# Redesigning an antibody Fv against a RelE/StbE-family toxin

The target is a type II toxin-antitoxin system mRNA interferase toxin of the RelE/StbE family, from Bacteria candidate phyla; the sequence may be one domain of it.

Target sequence: MKSIQYSPEFIKRWKRVPKNIKQKAIVKEKLFRQNCFHPSLKTHKLKGELSYQWAYSIDYHWRIVFYLNGNKAIFTTVGTHSVYK

Starting antibody Fv, heavy-chain and light-chain variable domains: VH: DVQLQESGPSLVKPSQTLSLTCSVTGDSIAYDLWSWIRKFPGNRLEYMGYVFYDGTTFYNPSLKSRISITRDTSKNQYYLDLNSVTTEDTATYYCANSNFEYWGQGTLVTVSA VL: DIVLTQSPATLSVTPGNSVSLSCRASQSVERDLHWYQQKSHESPRLLIKYADELNSGIPSRFSGSGSGTDFTLSINSVETEDFGMYFCQQGDTFLLTFGGGTKLEIK

This is the structural model for those sequences.
Amino acid sequence: MKSIQYSPEFIKRWKRVPKNIKQKAIVKEKLFRQNCFHPSLKTHKLKGELSYQWAYSIDYHWRIVFYLNGNKAIFTTVGTHSVYK
Amino acid sequence: DVQLQESGPSLVKPSQTLSLTCSVTGDSIAYDLWSWIRKFPGNRLEYMGYVFYDGTTFYNPSLKSRISITRDTSKNQYYLDLNSVTTEDTATYYCANSNFEYWGQGTLVTVSA
Amino acid sequence: DIVLTQSPATLSVTPGNSVSLSCRASQSVERDLHWYQQKSHESPRLLIKYADELNSGIPSRFSGSGSGTDFTLSINSVETEDFGMYFCQQGDTFLLTFGGGTKLEIK
């Protein structure tokens, strides 16, 4: 059971997400609410300056970045993963 | 193509609740952020707030507890309720999608005794 | 609140001439600044998004520039259909704000 809060940056980035990716993201978010480490999300911890944050996959290219605070998840951004590889 | 259409009364008395509906075709409201904006006489635009795909909302602090934005995904509609209106709430009300590429035609609501 | 100040308030122009409209933000909005045209009895029409991205279907005589606090909408060779109100809007915060508008009118 996770309540989700959306940061201002997440809302701003969401507006630029393609429609088909928005649809996939919402399906994956249902899994996230059940278990943020569900295997199909491929959730992983970020490195370096982002080491307290996690990312999970919407699809092959698109990620959501979040951190955990108790029973809450804070979505901080959404975007493609190419810049982090 | 996405289309938005506002509907509701054009005349509301002071102290009553202004209630509007935005009907959306060509897209599902279940997957995005949906906004209300109003334009006062004198061409001032004011962002009123949004409802997000999970039902969470943001409201302009200037509207405080008077505003409510809700949705019904089964009807593909979202709604504006503005309580305790005064003549200062006279404006054209617009609904719009997340990136403001699509707007409704607007509906003029006059608040008058 | 982020205040957007548009100048001039009114701009009179002969068709065929070029014009520039200014929008200044009270604090940086990075590139999250957008431009709209609104003619009488019509809804706003998105022209420029993210400071300089031309929206689909908008004529190339429209362009935008700027970042941070100072932004410009340019109309190269104004046509009679371009007369109307122009608004800037920032999307950097939850509370979106609009400028007061510039009226573009025939000289």

Both the structures and the outcomes described here were computed, not measured in a laboratory. Residues are numbered sequentially along each chain.

## Heavy-chain CDR-H1 and CDR-H2, and the light-chain acids

The first variant carried three heavy-chain edits: D32S in CDR-H1, with F52S and Y53F in CDR-H2. It ranked worse than the starting design, which remained the baseline. In that baseline, heavy-chain Asp32 formed a salt bridge with the target's Lys22, Phe52 packed against Tyr6, Phe10, Ile11 and Trp14, and Tyr53 packed against Tyr6, Trp14 and Ile26 while hydrogen bonding to Glu29. The variant's complex could not be modelled with confidence, so its new contacts are unknown. Losing a charge, an aromatic ring and a hydroxyl together probably hurt, but the edits cannot be separated.

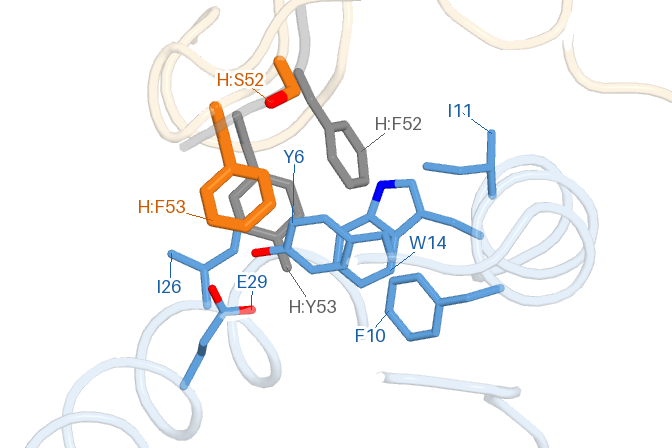
Heavy-chain Y53F and F52S, with the variant laid onto the earlier design's pose: old side chains are gray, new ones orange, and the target's Tyr6, Phe10, Ile11, Trp14, Ile26 and Glu29 blue. Throughout, dashed lines are the polar contacts of just the one model drawn; only those that persist from model to model count as bonds in the text.

The next variant made a single light-chain edit, D92S, in CDR-L3. It was predicted to diminish binding, and the baseline stayed as it was. Light-chain Asp92 had formed a salt bridge with the target's Lys12. Serine is polar but uncharged, so it cannot replace that ionic pairing, which is the likely reason for the drop. The model of the edited complex was too uncertain to show what serine did instead.

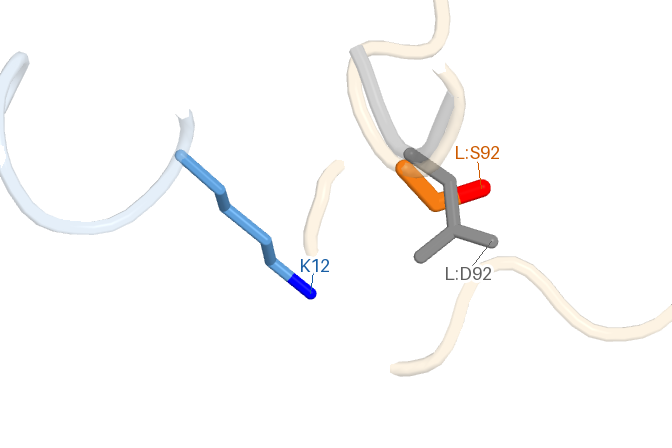
Light-chain D92S beside the target's Lys12.

Three edits then came together: heavy-chain D32I in CDR-H1, heavy-chain S98F in CDR-H3 and light-chain D92E in CDR-L3. Predicted affinity decreased, and the variant was dropped. Asp32 had paired with the target's Lys22, and light-chain Asp92 with Lys12; heavy-chain Ser98 had made only marginal contact with Lys15 and Lys22. Isoleucine cannot pair with a lysine, which may have contributed. Glutamate does keep the negative charge at position 92, but with no dependable pose and three simultaneous edits, its own effect stays hidden.

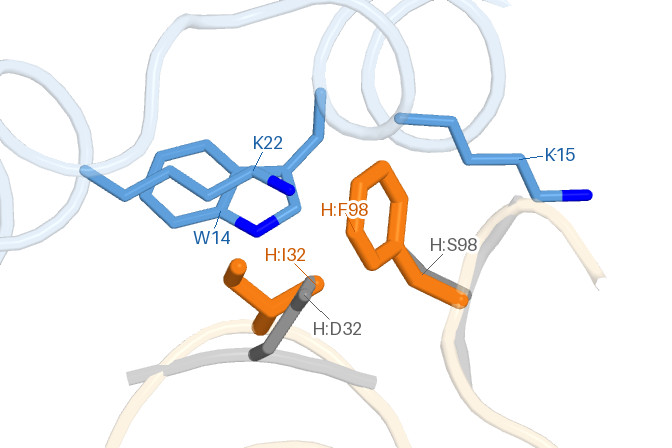
Heavy-chain D32I and S98F, with the variant laid onto the earlier design's pose, near the target's Trp14, Lys15 and Lys22.

Heavy-chain D54Q, a lone edit in CDR-H2, followed. This variant ranked worse, leaving the baseline unchanged. Asp54 had packed against the target's Tyr6 without any recorded salt bridge, so the edit removed a charge that had no evident partner. Glutamine is also longer than aspartate. The contacts do not explain the loss, since the predicted complex gave no reliable placement for the new side chain.

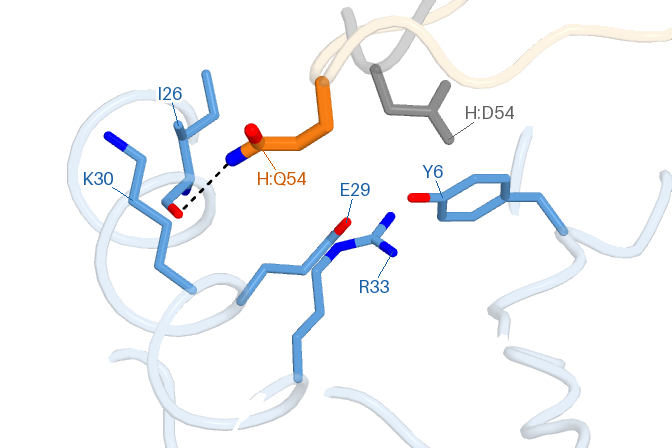
Heavy-chain D54Q near the target's Tyr6, Ile26, Glu29, Lys30 and Arg33.

Another combination joined heavy-chain Y31W in CDR-H1 with two light-chain edits, E53Y in CDR-L2 and D92Q in CDR-L3. It was predicted to weaken binding and was not carried forward. Heavy-chain Tyr31 had packed on the target's Gln23 and Ile26, while light-chain Glu53 and Asp92 had formed salt bridges with Arg16 and Lys12. Removing two acids that faced basic residues is a plausible cause. Whether tryptophan at position 31 helped or harmed cannot be told, because the interface was not confidently resolved.

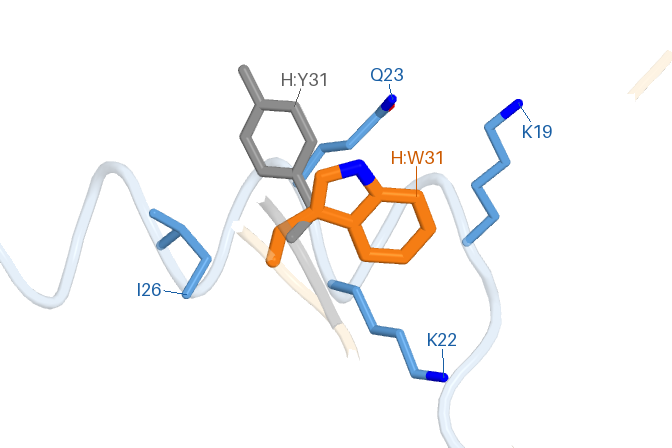
Heavy-chain Y31W near the target's Lys19, Lys22, Gln23 and Ile26.

## CDR-L3 and the CDR-H2 loop

Light-chain L96V was a single, conservative edit in CDR-L3. The variant ranked better and became the new baseline. Both leucine and the slightly smaller valine sat at the margin of the interface, each making only slight contact with the target's Lys15. The recorded contacts therefore give no explanation for the gain.

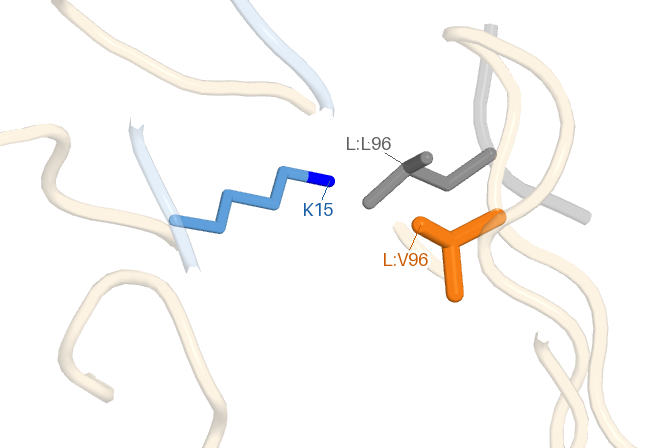
Light-chain L96V near the target's Lys15.

On that new baseline, heavy-chain Y53R was tried alone in CDR-H2. Predicted affinity decreased, and Tyr53 was kept. The tyrosine had packed on the target's Tyr6, Trp14 and Ile26 as well as Glu29, to which it also hydrogen bonded. Arginine gained a salt bridge with Glu29 and kept its packing on Trp14, but the packing on Tyr6 and Ile26 was gone. The new ionic contact apparently did not repay the loss of an aromatic side chain at this largely hydrophobic spot.

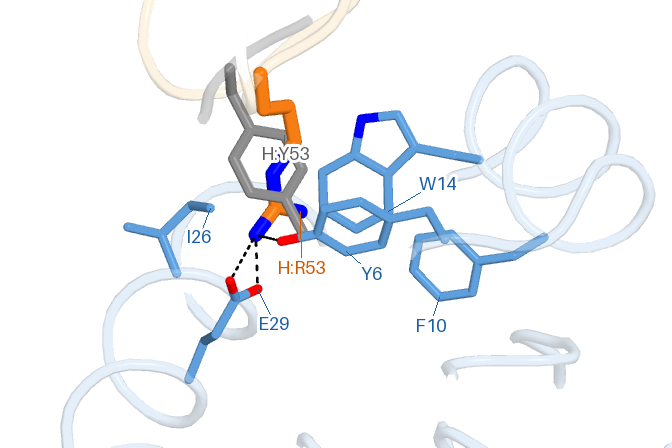
Heavy-chain Y53R near the target's Tyr6, Phe10, Trp14, Ile26 and Glu29.

The neighboring position was revisited with heavy-chain D54S. This variant ranked far better and replaced the baseline. Serine still packed on the target's Tyr6 and added a hydrogen bond to it. Elsewhere, heavy-chain Asp32 gained a hydrogen bond to Trp14, heavy-chain Thr56 now packed on Tyr6, and light-chain Glu30 formed a salt bridge with Lys12. A small, neutral, polar side chain seems to suit this place beside Tyr6 better than either the charged aspartate or the longer glutamine.

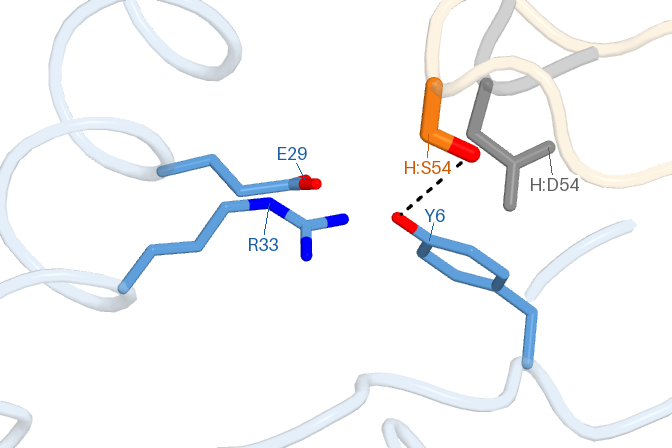
Heavy-chain D54S near the target's Tyr6, Glu29 and Arg33.

With Val96 and Ser54 in place, one variant combined heavy-chain Y31D in CDR-H1, heavy-chain T56I in CDR-H2 and light-chain F94S in CDR-L3. It was predicted to boost binding, and all three edits were carried forward. Asp31 kept packing on the target's Ile26 but lost Gln23; Ile56 still packed on Tyr6, as threonine had. Light-chain Ser94 made only faint contact with Pro8, where phenylalanine had packed on Ser7, Pro8 and Ile11. The light-chain contacts of Glu30 and Asp32 with Lys12 also disappeared. Since more contacts were lost than gained, the list does not account for the improvement, and no single edit can claim it.

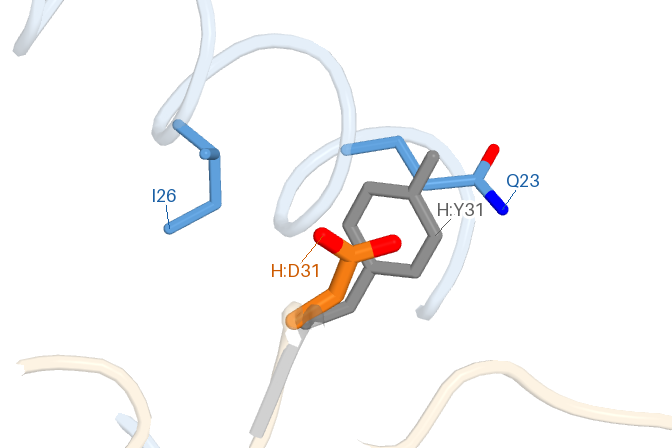
Heavy-chain Y31D near the target's Gln23 and Ile26.

## CDR-H1 and the tip of CDR-H2

Heavy-chain D32E lengthened a CDR-H1 acid by one carbon while keeping its charge. The variant ranked worse, so Asp32 stayed. Glutamate preserved the packing and salt bridge with the target's Lys22 but lost the hydrogen bond to Trp14, and heavy-chain Ser98 lost its own to Lys22. In partial exchange, heavy-chain Asp31 formed a salt bridge with Lys19 and a backbone hydrogen bond to Trp14. The shorter acid probably fits better here, because charge alone was not enough.

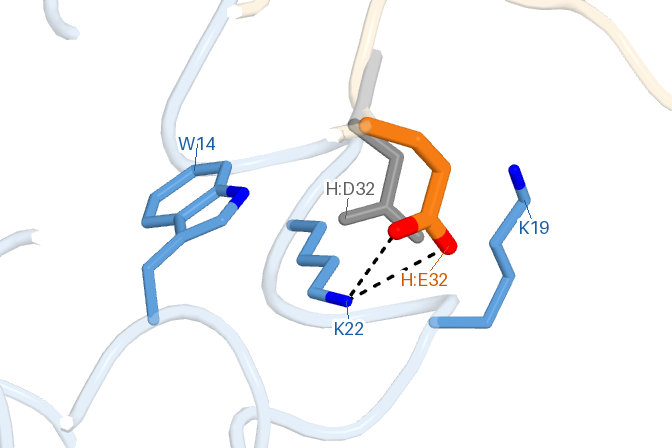
Heavy-chain D32E near the target's Trp14, Lys19 and Lys22.

Heavy-chain S54F next placed an aromatic ring in CDR-H2. Predicted affinity decreased, and the baseline kept its serine. Instead of packing on the target's Tyr6, phenylalanine packed on Glu29, Lys30 and Arg33. A bulky hydrophobic ring set among charged residues is a likely poor match, whereas serine is small enough to stay beside Tyr6.

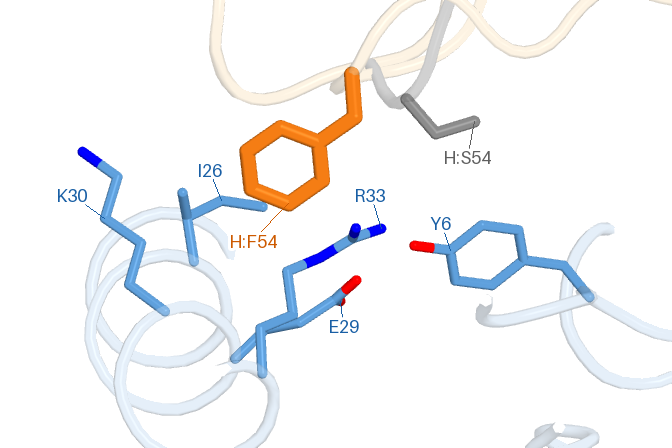
Heavy-chain S54F near the target's Tyr6, Ile26, Glu29, Lys30 and Arg33.

The same position then received a still larger ring, heavy-chain S54W. This variant ranked far worse and was set aside. Tryptophan packed on the target's Lys30 and Arg33 and hydrogen bonded to Glu29, but contact with Tyr6 was lost. Heavy-chain Leu33 picked up packing on Lys15. Those additions did not compensate, and side-chain bulk is again the likeliest problem.

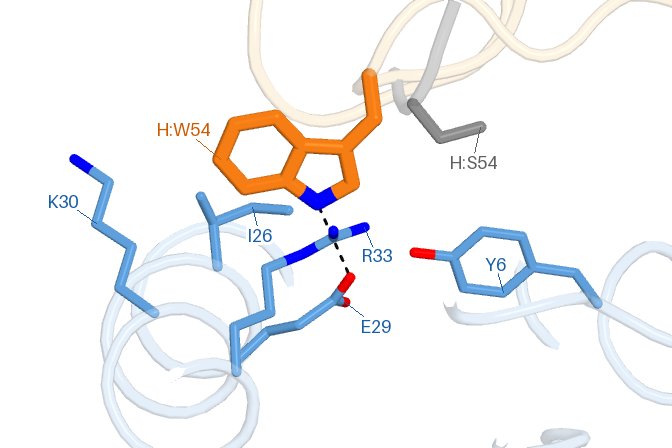
Heavy-chain S54W near the target's Tyr6, Ile26, Glu29, Lys30 and Arg33.

Heavy-chain D31Y restored the original CDR-H1 residue while leaving Ile56 and light-chain Ser94 in place. The variant ranked level with the baseline, which was retained. Tyr31 regained packing on the target's Gln23 alongside Ile26, and its backbone hydrogen bonded to Trp14. Heavy-chain Asp32 lost its hydrogen bond to Trp14, while heavy-chain Ser98 began packing on Lys15. These exchanges may roughly offset one another, and they suggest that Y31D was not the main source of the earlier three-edit gain.

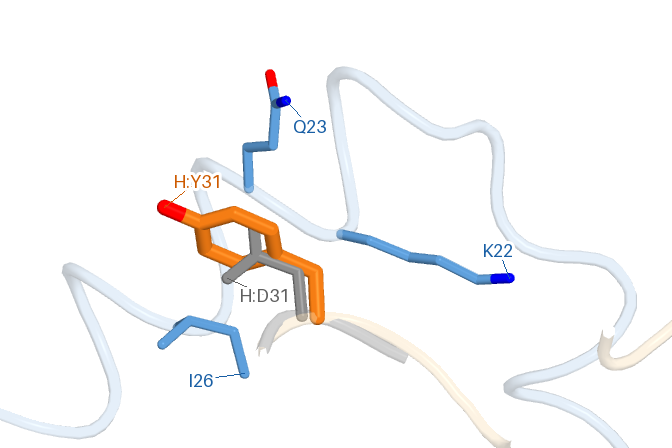
Heavy-chain D31Y near the target's Lys22, Gln23 and Ile26.

Three bulky aromatic edits on the heavy-chain came next: D27W and D32Y in CDR-H1, with S54W in CDR-H2. Together they were predicted to diminish binding greatly, and none was kept. Asp27 had formed a salt bridge with the target's Lys19, and Asp32 one with Lys22, so two acids facing lysines were removed at once. That probably added to the harm, although S54W had already ranked far worse alone. The new arrangement could not be modelled reliably.

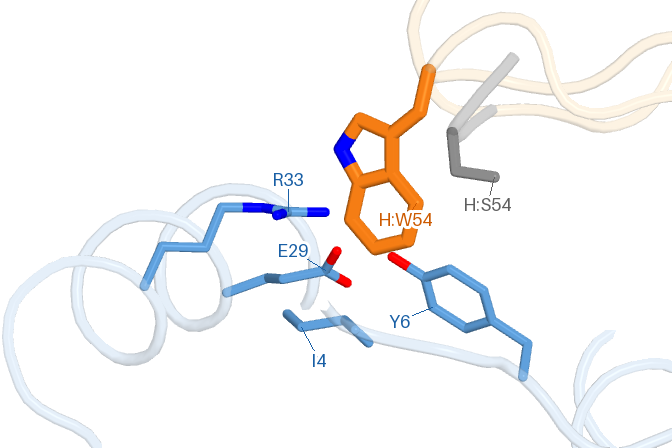
Heavy-chain S54W, with the variant laid onto the earlier design's pose, near the target's Ile4, Tyr6, Glu29 and Arg33.

## CDR-L2 and the aromatic pair of CDR-H2

Light-chain Y50Q, in CDR-L2, exchanged an aromatic side chain for a polar one. Predicted affinity was essentially unchanged, and the baseline kept its tyrosine. Glutamine packed on the target's Arg16 just as tyrosine had, while heavy-chain Leu33 and Ser98 gained packing on Lys15. An aromatic ring thus seems unnecessary at this position.

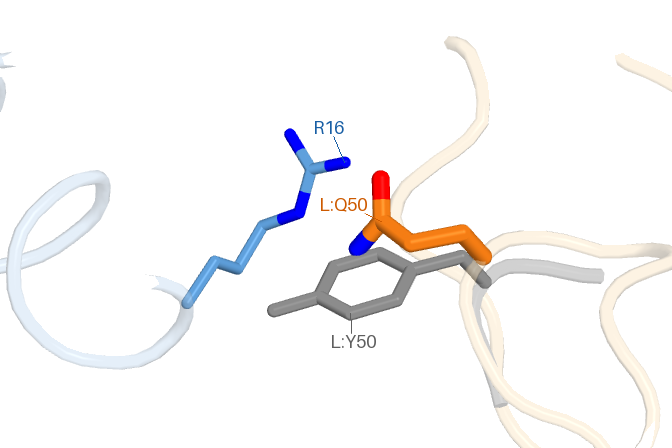
Light-chain Y50Q near the target's Arg16.

A further heavy-chain combination brought together G26D in CDR-H1 with F52G and Y53L in CDR-H2. It ranked far worse, and the baseline was left intact. Phe52 had packed on the target's Tyr6, Phe10, Ile11 and Trp14; glycine held no lasting contact there. Leu53 kept Tyr6 and Trp14 but lost Ile26 and Glu29, including the hydrogen bond. Asp26 made no stable contact, and a new salt bridge from heavy-chain Asp31 to Lys19 did not rescue the variant. Loss of aromatic surface is the likely main cause, though the shares of the three edits remain unknown.

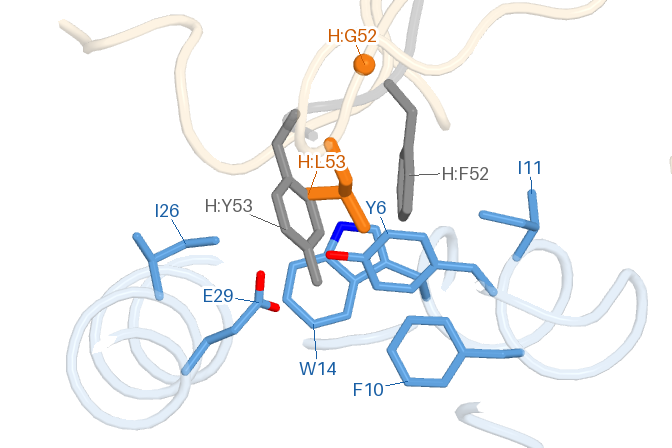
Heavy-chain Y53L and F52G near the target's Tyr6, Phe10, Ile11, Trp14, Ile26 and Glu29.

The best design overall was therefore the one combining light-chain L96V and F94S with heavy-chain D54S, Y31D and T56I. It ranked far better than the starting design, and its interface was predicted with confidence.

Final heavy-chain and light-chain sequences: VH: DVQLQESGPSLVKPSQTLSLTCSVTGDSIADDLWSWIRKFPGNRLEYMGYVFYSGITFYNPSLKSRISITRDTSKNQYYLDLNSVTTEDTATYYCANSNFEYWGQGTLVTVSA VL: DIVLTQSPATLSVTPGNSVSLSCRASQSVERDLHWYQQKSHESPRLLIKYADELNSGIPSRFSGSGSGTDFTLSINSVETEDFGMYFCQQGDTSLVTFGGGTKLEIK

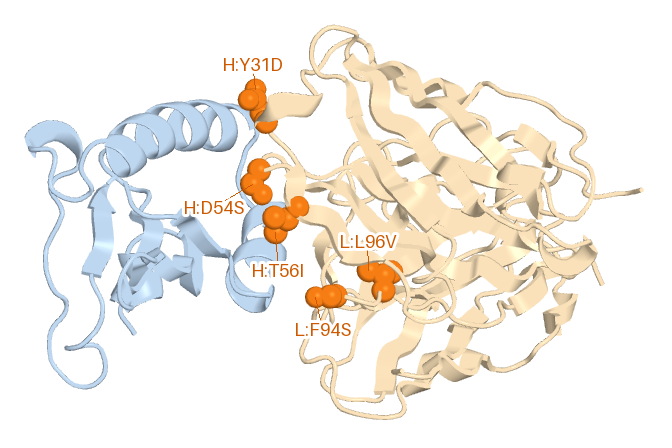
The whole final complex, with the target pale blue, the binder pale orange, and side chains that differ from the start shown as orange spheres.

## What this target wants from a binder

The predictions favor an aromatic core in CDR-H2. Heavy-chain Phe52 covers the target's Tyr6, Phe10, Ile11 and Trp14, and Tyr53 adds Ile26 and a hydrogen bond to Glu29. Arginine at position 53 ranked worse alone. Replacements at 52 were tried only in combinations, so its importance is inferred with less certainty.

Beside that core, heavy-chain position 54 favors a small, neutral, polar residue. Serine ranked far above aspartate; glutamine, phenylalanine and tryptophan all fell short of the baselines they were tested against. Large aromatics are best avoided here.

Around the core, the target's basic residues favor acids. Heavy-chain Asp32 faces Lys22, and even glutamate ranked worse there. Light-chain Asp92 faces Lys12, and serine in its place was unfavorable. Heavy-chain Asp27 toward Lys19 and light-chain Glu53 toward Arg16 follow the same logic, but they were altered only alongside other edits.

Other positions look more forgiving. Heavy-chain residue 31 accepted aspartate or tyrosine about equally in the later baseline, and light-chain residue 50 accepted tyrosine or glutamine. Light-chain Val96 was favored over leucine for reasons the contacts do not reveal. Heavy-chain Ile56 and light-chain Ser94 arrived in a successful combination, so their separate merits remain open.